# Changing a nanobody against a winged helix-turn-helix regulator

The target is a winged helix-turn-helix transcriptional regulator from Actinomycetes, or possibly one domain of it.

Target sequence: MCASRGVLQHVTGRWSALIVVALLENNAPMRFAAIRRRVDGISDRMLSQTLGQIEREGIVVRTVHSTIPPHVEYGLTALGQKIAEPLTALIGIIESELPHVLAAQKAFDDADERRS

Starting nanobody, numbered sequentially along the chain: QVQLQESGGGLVQAGGSLRLSCAASGRTDDLSTVGWFRQAPGKEREFVTAINLYRDVTNYADSVKGRFTISRDNAKNTAYLQMNSLKPEDTAVYYCAGSFIQLTRKPEDYDYWGQGTQVTVSS

Modelled complex:
Amino acid sequence: MCASRGVLQHVTGRWSALIVVALLENNAPMRFAAIRRRVDGISDRMLSQTLGQIEREGIVVRTVHSTIPPHVEYGLTALGQKIAEPLTALIGIIESELPHVLAAQKAFDDADERRS
Amino acid sequence: QVQLQESGGGLVQAGGSLRLSCAASGRTDDLSTVGWFRQAPGKEREFVTAINLYRDVTNYADSVKGRFTISRDNAKNTAYLQMNSLKPEDTAVYYCAGSFIQLTRKPEDYDYWGQGTQVTVSS
């Protein structure tokens, strides 16, 4: 159970989740720059670190097609697709329910101000 | 540690049909994609079609769209290539290939290959 919690933390992390969702929605492997464009706000360093981690976990494969000129792509494994599916659904629910979440936050914050 | 075996090749007249099968055995749980490639004499191996085993996404080379159909039966670990309206230029050795990653047209992304089955289309 402890090992699975560590993997859960990694794959549900902001950048990991967005990267695997981007790859799933693309339905084909992607180059580093293409992933960066799909994952708003990620830096090159963070993308490289996150890709390395999910590669180590067997979620993506890094493929070198050529070195001159450099052509490298990342693609989801079977495991990666199985993980990315529920993450895509979860993100979709959060996006569709965001007004409800924001209203609840406001109601809580308004009640808390009256106690101060 | 995946083995792929093609079957169903043969000789057919132009306009005819053939159905190829690709049976997968061994550690098939890691397969994400099954593809078909073909190689005519004196030519490089070319992409024909592929199917994603998890999302029902397919891809076809332009030269075979509307004539060829890829399908799968995951319970039998088998992919099928239905080839209709065959032309002499479809003559080639057809290879089944398996990949660990989501659908790709690139042969270097395929980790396992069958021995090939000859398809010959006479005019």
């Amino acid at each position: 159970m402890c090992a699975s919690r560590g993997v859960l933390q990694h794959v549900t992390g902001r950048w990991s989740a967005l990267i695997v969702v981007a790859l799933l929605e693309n339905n084909a492997p992607m180059r580093f720059a293409a992933i960066r464009r799909r994952v708003d706000g990620i830096s090159d360093r963070m993308l490289s670190q996150t890709l390395g981690q999910i590669e180590r976990e067997g979620i993506v494969v890094r493929t070198v097609h050529s070195t001159i000129p450099p052509h490298v792509e990342y693609g989801l494994t079977a495991l990666g697709q199985k993980i990315a599916e529920p993450l895509t659904a979860l993100i979709g629910i959060i996006e569709s329910e965001l007004p409800h979440v924001l209203a609840a936050q406001k109601a809580f914050d308004d009640a808390d101000e009256r106690r101060s | 540690q995946v083995q792929l075996q093609e079957s169903g090749g043969g000789l057919v007249q132009a306009g005819g049909s053939l159905r190829l099968s690709c049976a997968a055995s061994g550690r098939t749980d890691d397969l994400s994609t099954v593809g078909w490639f073909r190689q005519a004499p004196g030519k490089e191996r070319e992409f024909v079609t592929a199917i994603n085993l998890y999302r029902d996404v397919t891809n076809y080379a332009d030269s075979v769209k509307g004539r060829f159909t890829i399908s799968r039966d995951n319970a039998k670990n088998t992919a099928y290539l239905q080839m209709n309206s065959l032309k002499p230029e479809d003559t080639a050795v057809y290879y089944c290939a398996g990949s660990f990653i989501q659908l790709t047209r690139k042969p270097e992304d395929y980790d396992y290959w069958g021995q090939g089955t000859q398809v010959t289309v006479s005019s």

All structures here come from modelling, and every effect on binding is predicted from them rather than measured.

## S32G and D109A

The variant with S32G in CDR1 and D109A in CDR3 is predicted to be neutral, so the starting design remains the parent sequence. S32 hydrogen-bonds to the target's Q81 and A78 backbone, bonds that glycine gives up. Alanine removes a negative charge near the target's E73, although the binder's K106 also loses its salt bridge to that residue. Losses and gains may cancel, or these contacts may matter little.

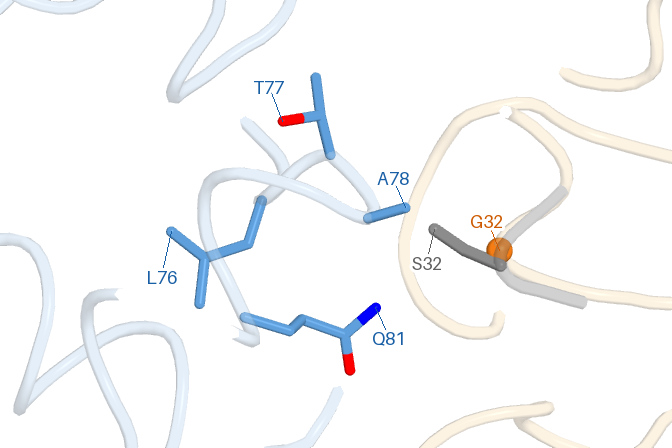
S32G near target residues A78 and Q81, with the old side chain in gray, the new in orange and the target in blue. Throughout, dashed lines are the polar contacts of just the one model drawn; the text follows the consensus of the predictions, so the two can differ.

## L31I and I101Y

Combining L31I in CDR1 with I101Y in CDR3 is computed to be highly unfavorable, and the parent sequence stays. L31 has no lasting target contact, whereas I101 rests against the target's V61, G75 and L76. The variant has no reliable docked structure. Tyrosine may be too bulky for that patch, but L31I could also disturb its own loop.

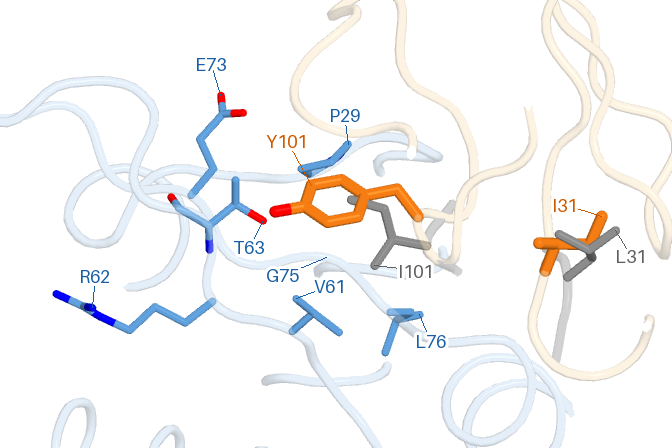
I101Y and L31I overlaid on the parent's pose, with target residues V61, G75 and L76.

## D29E, L31I, S32E and T104M

Together, D29E, L31I and S32E in CDR1 and T104M in CDR3 come out far behind in the prediction and are dropped. In the parent sequence, D29 grazes the target's A78, S32 hydrogen-bonds to A78 and Q81, and T104 lies against the target's P29. A charge at position 32 could be costly so close to the target, but without a dependable model of the complex, no single change can be blamed.

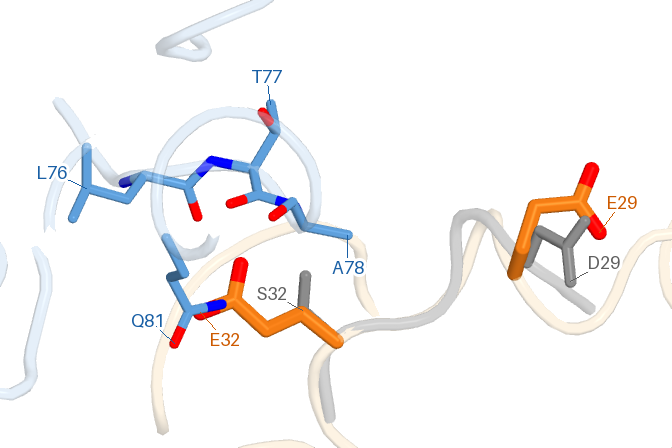
S32E and D29E overlaid on the parent's pose, with target residues T77, A78 and Q81.

## S32T and D109R

The pair S32T and D109R is predicted to be strongly deleterious and is not kept. On paper it looks reasonable: threonine retains serine's hydroxyl, and arginine puts a positive charge near the target's E73. Yet the variant finds no convincing placement, and the old contacts do not explain why.

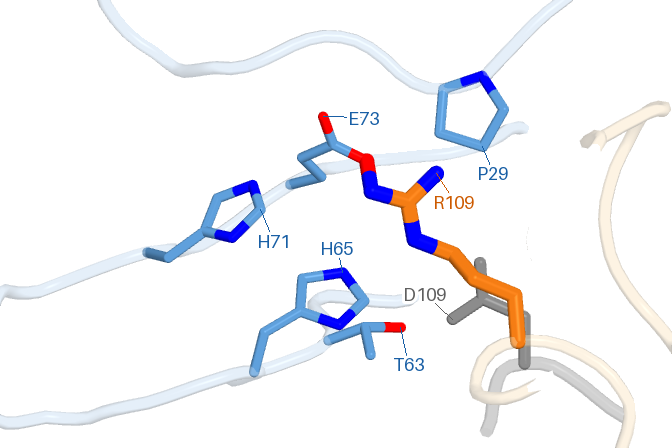
D109R with target residues T63, H65 and E73.

## Y54Q, R55I, F100M and K106S

Making Y54Q and R55I in CDR2 along with F100M and K106S in CDR3 is predicted to be very harmful, leaving the parent sequence in place. Y54 leans on the target's A78 and K82, while R55 lies against L24, hydrogen-bonds to N27 and forms a salt bridge with E85. F100 is peripheral, and K106 pairs with the target's E73. How the variant docks is uncertain, but isoleucine cannot supply arginine's polar interactions, which is one plausible cost.

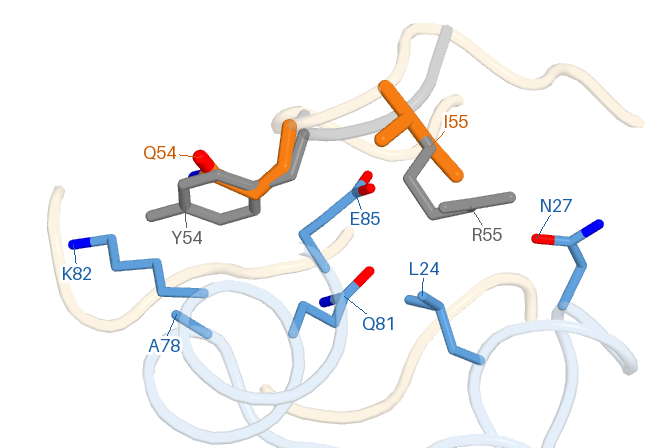
R55I and Y54Q overlaid on the parent's pose, with target residues L24, N27, K82 and E85.

## D29E and S32L

With D29E and S32L, both in CDR1, the variant comes out ahead in the prediction and becomes the parent sequence. Leucine trades serine's hydrogen bonds for packing against the target's T77 and A78, while E29 has no persistent contact. Elsewhere, the binder's R55 gains contact with the target's Q81, and Y54 loses its packing on A78 and K82. Nonpolar coverage by leucine is the likelier source of the gain, though the changes are not separated.

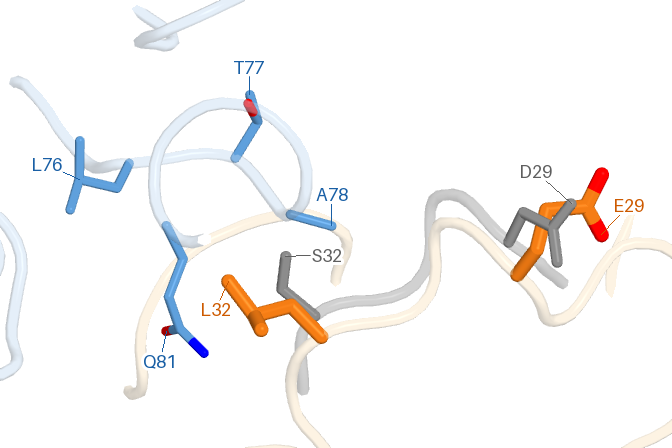
S32L and D29E with target residues T77, A78 and Q81.

## N52Y and K106G

Pairing N52Y in CDR2 with K106G in CDR3 is computed to be markedly unfavorable, so neither is retained. Tyrosine keeps asparagine's hydrogen bond to the target's Q81 and adds packing on N27 and Q81, but glycine abandons lysine's contacts with H65 and E73. The binder's R55 also loses its salt bridge to E85, and Q102 loses its backbone pairing with the target's L76. The larger ring may gain local contacts by displacing more valuable ones.

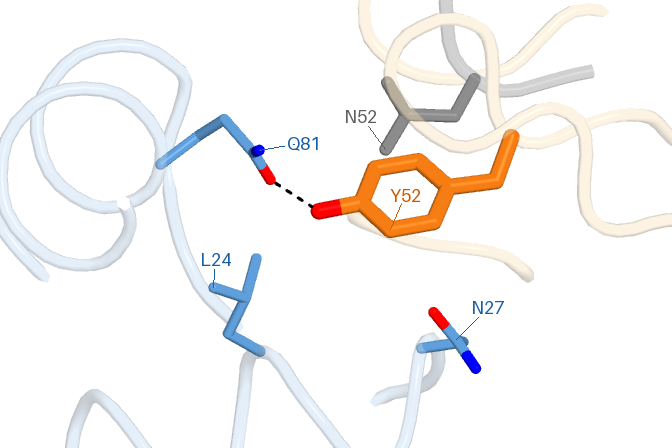
N52Y with target residues L24, N27 and Q81.

## D30E and F100L

The combination of D30E in CDR1 and F100L in CDR3 is predicted to be beneficial, and both pass into the parent sequence. Before and after, position 30 only brushes the target's A78, and position 100 only brushes L76, T77 and A78. The binder's L32 now also packs against Q81. A subtle settling of the loops is possible, but the direct contacts offer little explanation.

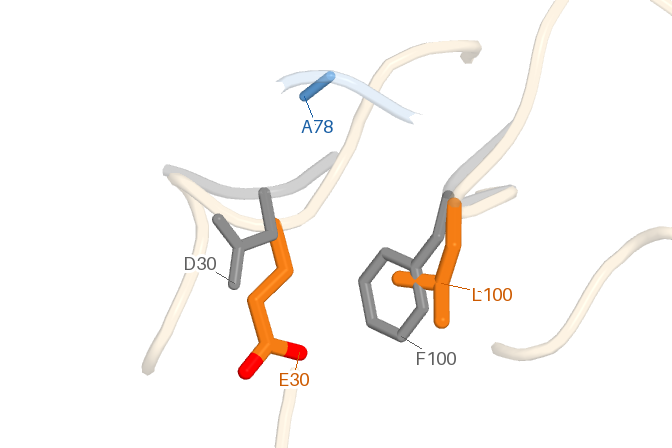
F100L and D30E with target residue A78.

## R55S, Q102K, K106T and D109E

A variant carrying R55S, Q102K, K106T and D109E falls far behind in the prediction and is set aside. In CDR3, Q102 hydrogen-bonds to the backbone of the target's L23 and L76 and nestles against N27 and A28. Lysine cannot mimic its amide, which both donates and accepts hydrogen bonds. The variant also removes the positive charges that pair with the target's E85 and E73. It yields no trustworthy complex, and several changes could be responsible.

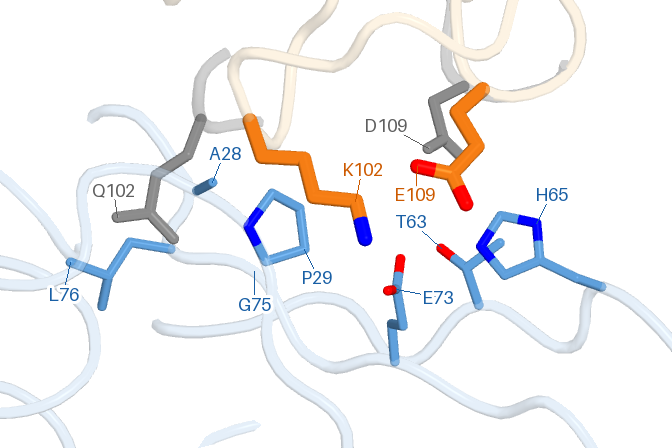
Q102K and D109E overlaid on the parent's pose, with target residues A28, E73 and L76.

## Q102M and D109S

The CDR3 changes Q102M and D109S are predicted to be very harmful, and the parent sequence stands. Methionine packs more widely than glutamine, adding the target's L23, P29 and G75, and keeps the backbone pairing with L76. However, it cannot make glutamine's side-chain hydrogen bonds. S109 only skims the target, and the binder's K106 loses its salt bridge to E73. Since that bridge also disappears in the neutral S32G and D109A variant, the missing amide is the stronger suspect.

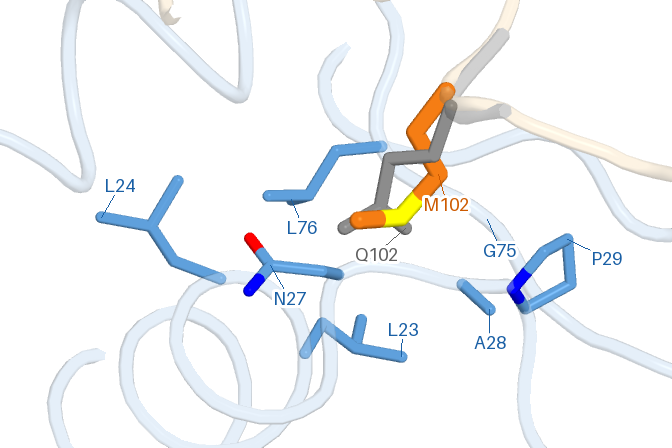
Q102M with target residues L23, N27, A28, P29 and L76.

## L32M and E108D

Introducing L32M in CDR1 and E108D in CDR3 is predicted to be strongly deleterious, so both are discarded. Methionine keeps leucine's contacts with the target's A78 and Q81 but loses T77. Either acid at position 108 makes only glancing contact with the target's H65. The binder's R55 again loses its salt bridge to E85, suggesting that even conservative changes can shift the interface some distance away.

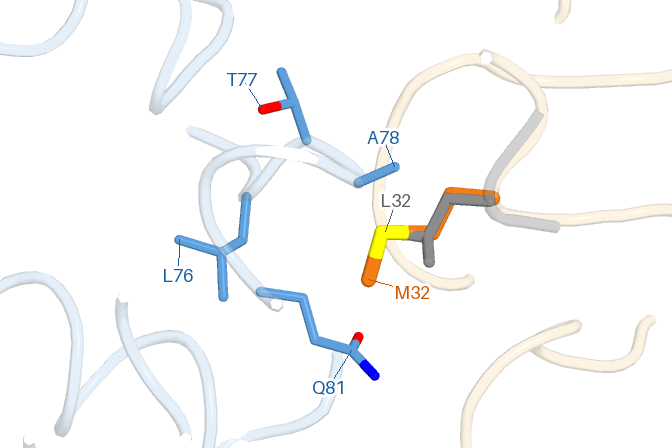
L32M with target residues T77, A78 and Q81.

## I101T, L103I, K106S and D109G

The CDR3 set I101T, L103I, K106S and D109G is predicted to be helpful, and this variant becomes the parent sequence. Threonine, branched like isoleucine, still packs against the target's V61 and now hydrogen-bonds to the L76 backbone. I103 stays as marginal as L103. S106 replaces lysine's packing on the target's H65 and salt bridge to E73 with a hydrogen bond to H65, while G109 removes the acid near E73. The new hydrogen bonds and reduced repulsion may all contribute.

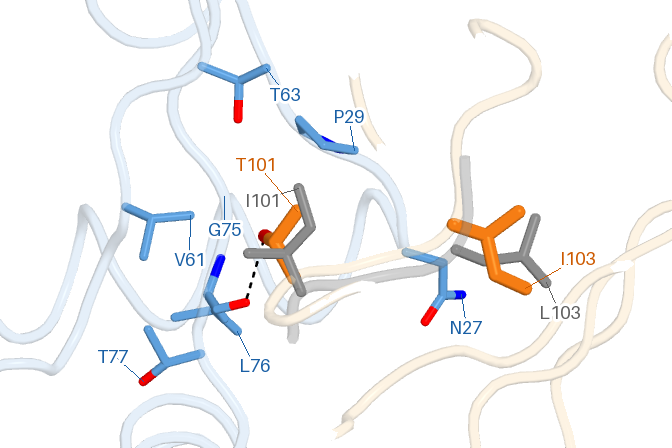
I101T and L103I with target residues P29, V61 and L76.

## R55N and V57Q

In CDR2, R55N with V57Q comes out behind in the prediction and is not carried forward. Asparagine hydrogen-bonds to the target's E85, but lacks arginine's charge and its reach to L24, N27 and Q81. Glutamine at position 57 largely loses valine's packing on N27. The binder's Y54 gains contact with Q81, K82 and E85, apparently too little to compensate.

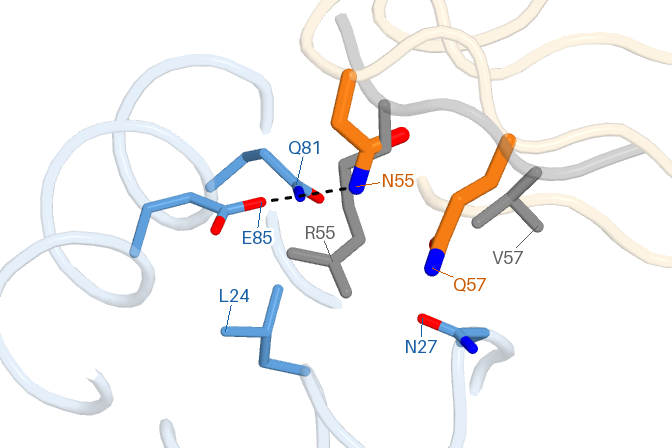
R55N and V57Q with target residues L24, N27, Q81 and E85.

## L32D and E108R

The variant with L32D and E108R is computed to be highly unfavorable, leaving the parent sequence unchanged. L32 covers the target's T77, A78 and Q81, and E108 now rests on H65. No credible binding arrangement emerges. Aspartate may be hard to strip of water at leucine's site, though the charge reversal at 108 could also be responsible.

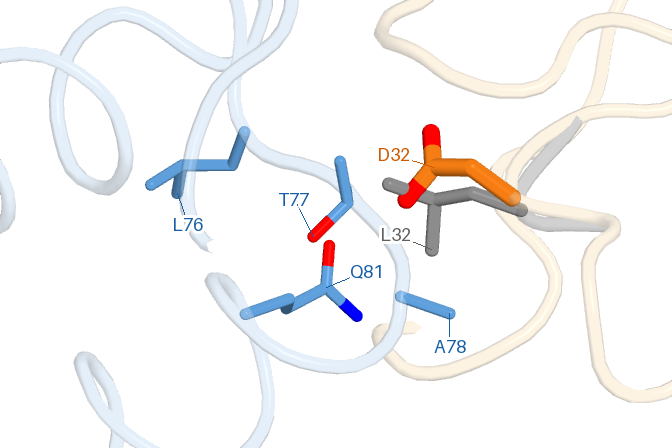
L32D overlaid on the parent's pose, with target residues T77, A78 and Q81.

## Y54E and R55D

Placing Y54E and R55D in CDR2 is predicted to be severely harmful, and neither is kept. Y54 by now only grazes the target's Q81 and E85, but R55 still forms its salt bridge. The variant's position on the target is unresolved. Adjacent acids would be expected to repel E85 where arginine attracts it.

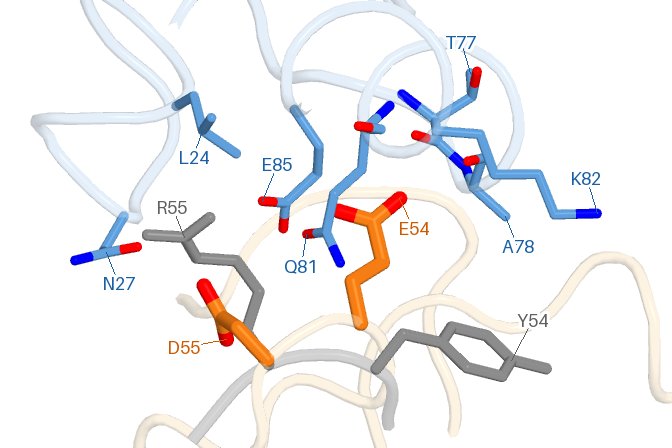
R55D and Y54E overlaid on the parent's pose, with target residues N27, Q81 and E85.

## E29T, L31Y, N52W and T104I

Taken together, E29T, L31Y, N52W and T104I come out far behind in the prediction and are dropped. E29, L31 and T104 sit at the fringe of the interface, whereas N52 hydrogen-bonds to the target's Q81. Tryptophan may crowd that site, as tyrosine seems to, but the complex is too uncertain to show it.

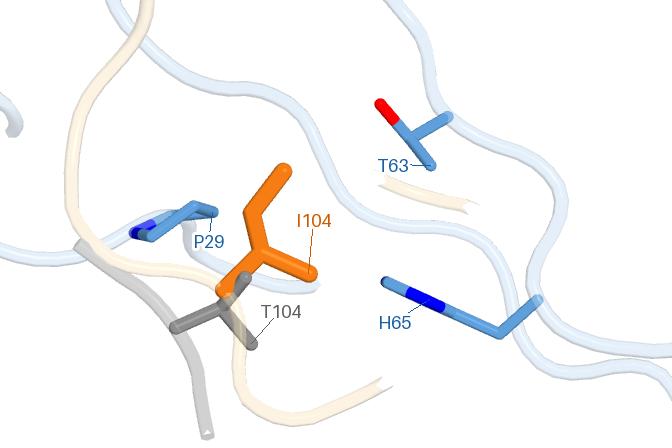
T104I with target residues P29, T63 and H65.

## N52H and Q102H

The changes N52H and Q102H are predicted to be strongly deleterious, so the parent sequence is retained. Both replace amides that hydrogen-bond to the target, N52 to Q81 and Q102 to the L23 and L76 backbone. Histidine can form hydrogen bonds too, but its rigid ring may not place them suitably. No reliable docking is found that could confirm this.

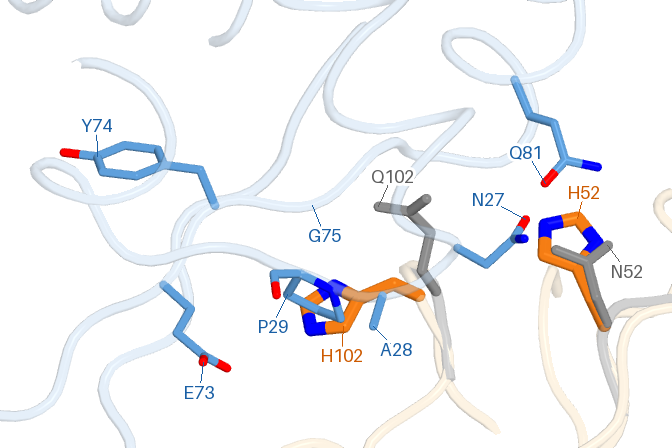
Q102H and N52H overlaid on the parent's pose, with target residues N27, A28 and Q81.

## What the predictions favor against this target

The best design carries D29E, D30E, S32L, F100L, I101T, L103I, K106S and D109G. It comes out far ahead of the starting nanobody in the prediction, with a confidently modelled interface.

Final sequence: QVQLQESGGGLVQAGGSLRLSCAASGRTEELLTVGWFRQAPGKEREFVTAINLYRDVTNYADSVKGRFTISRDNAKNTAYLQMNSLKPEDTAVYYCAGSLTQITRSPEGYDYWGQGTQVTVSS

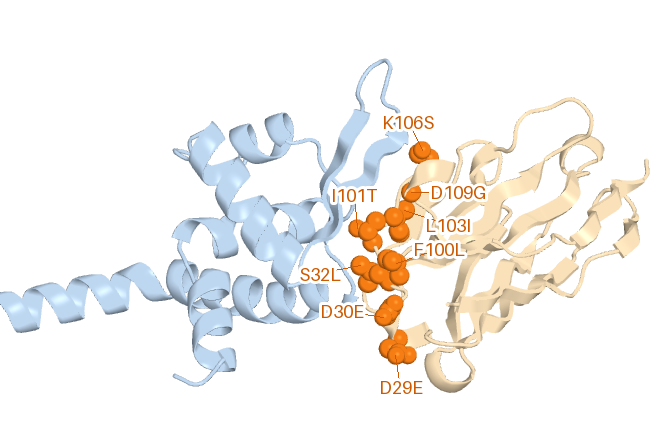
The final complex, with the target in pale blue, the binder in pale orange and side chains that differ from the start as orange spheres.

Because changes always come in groups, each preference is an inference. In CDR3, the predictions favor glutamine at 102, whose amide reaches the backbone of the target's L23 and L76. Beside it, threonine at 101 combines packing on V61 with a hydrogen bond to L76. Serine at 106 and glutamate at 108 meet the target's H65, with glycine at 109 and no apparent need for a salt bridge to E73.

In CDR2, they favor a long, positive arginine at 55 spanning the target's L24, N27, Q81 and E85, a compact asparagine at 52 bonding to Q81, and valine at 57 against N27. In CDR1, nonpolar leucine at 32 suits the helical surface around the target's A78 and Q81.

The predictions argue against acids at 32 or 55, rings at 52 or 101, and any tested replacement of R55 or Q102. Above all, they disfavor extra packing that comes at the cost of the salt bridge to the target's E85 or the hydrogen bonds to its backbone.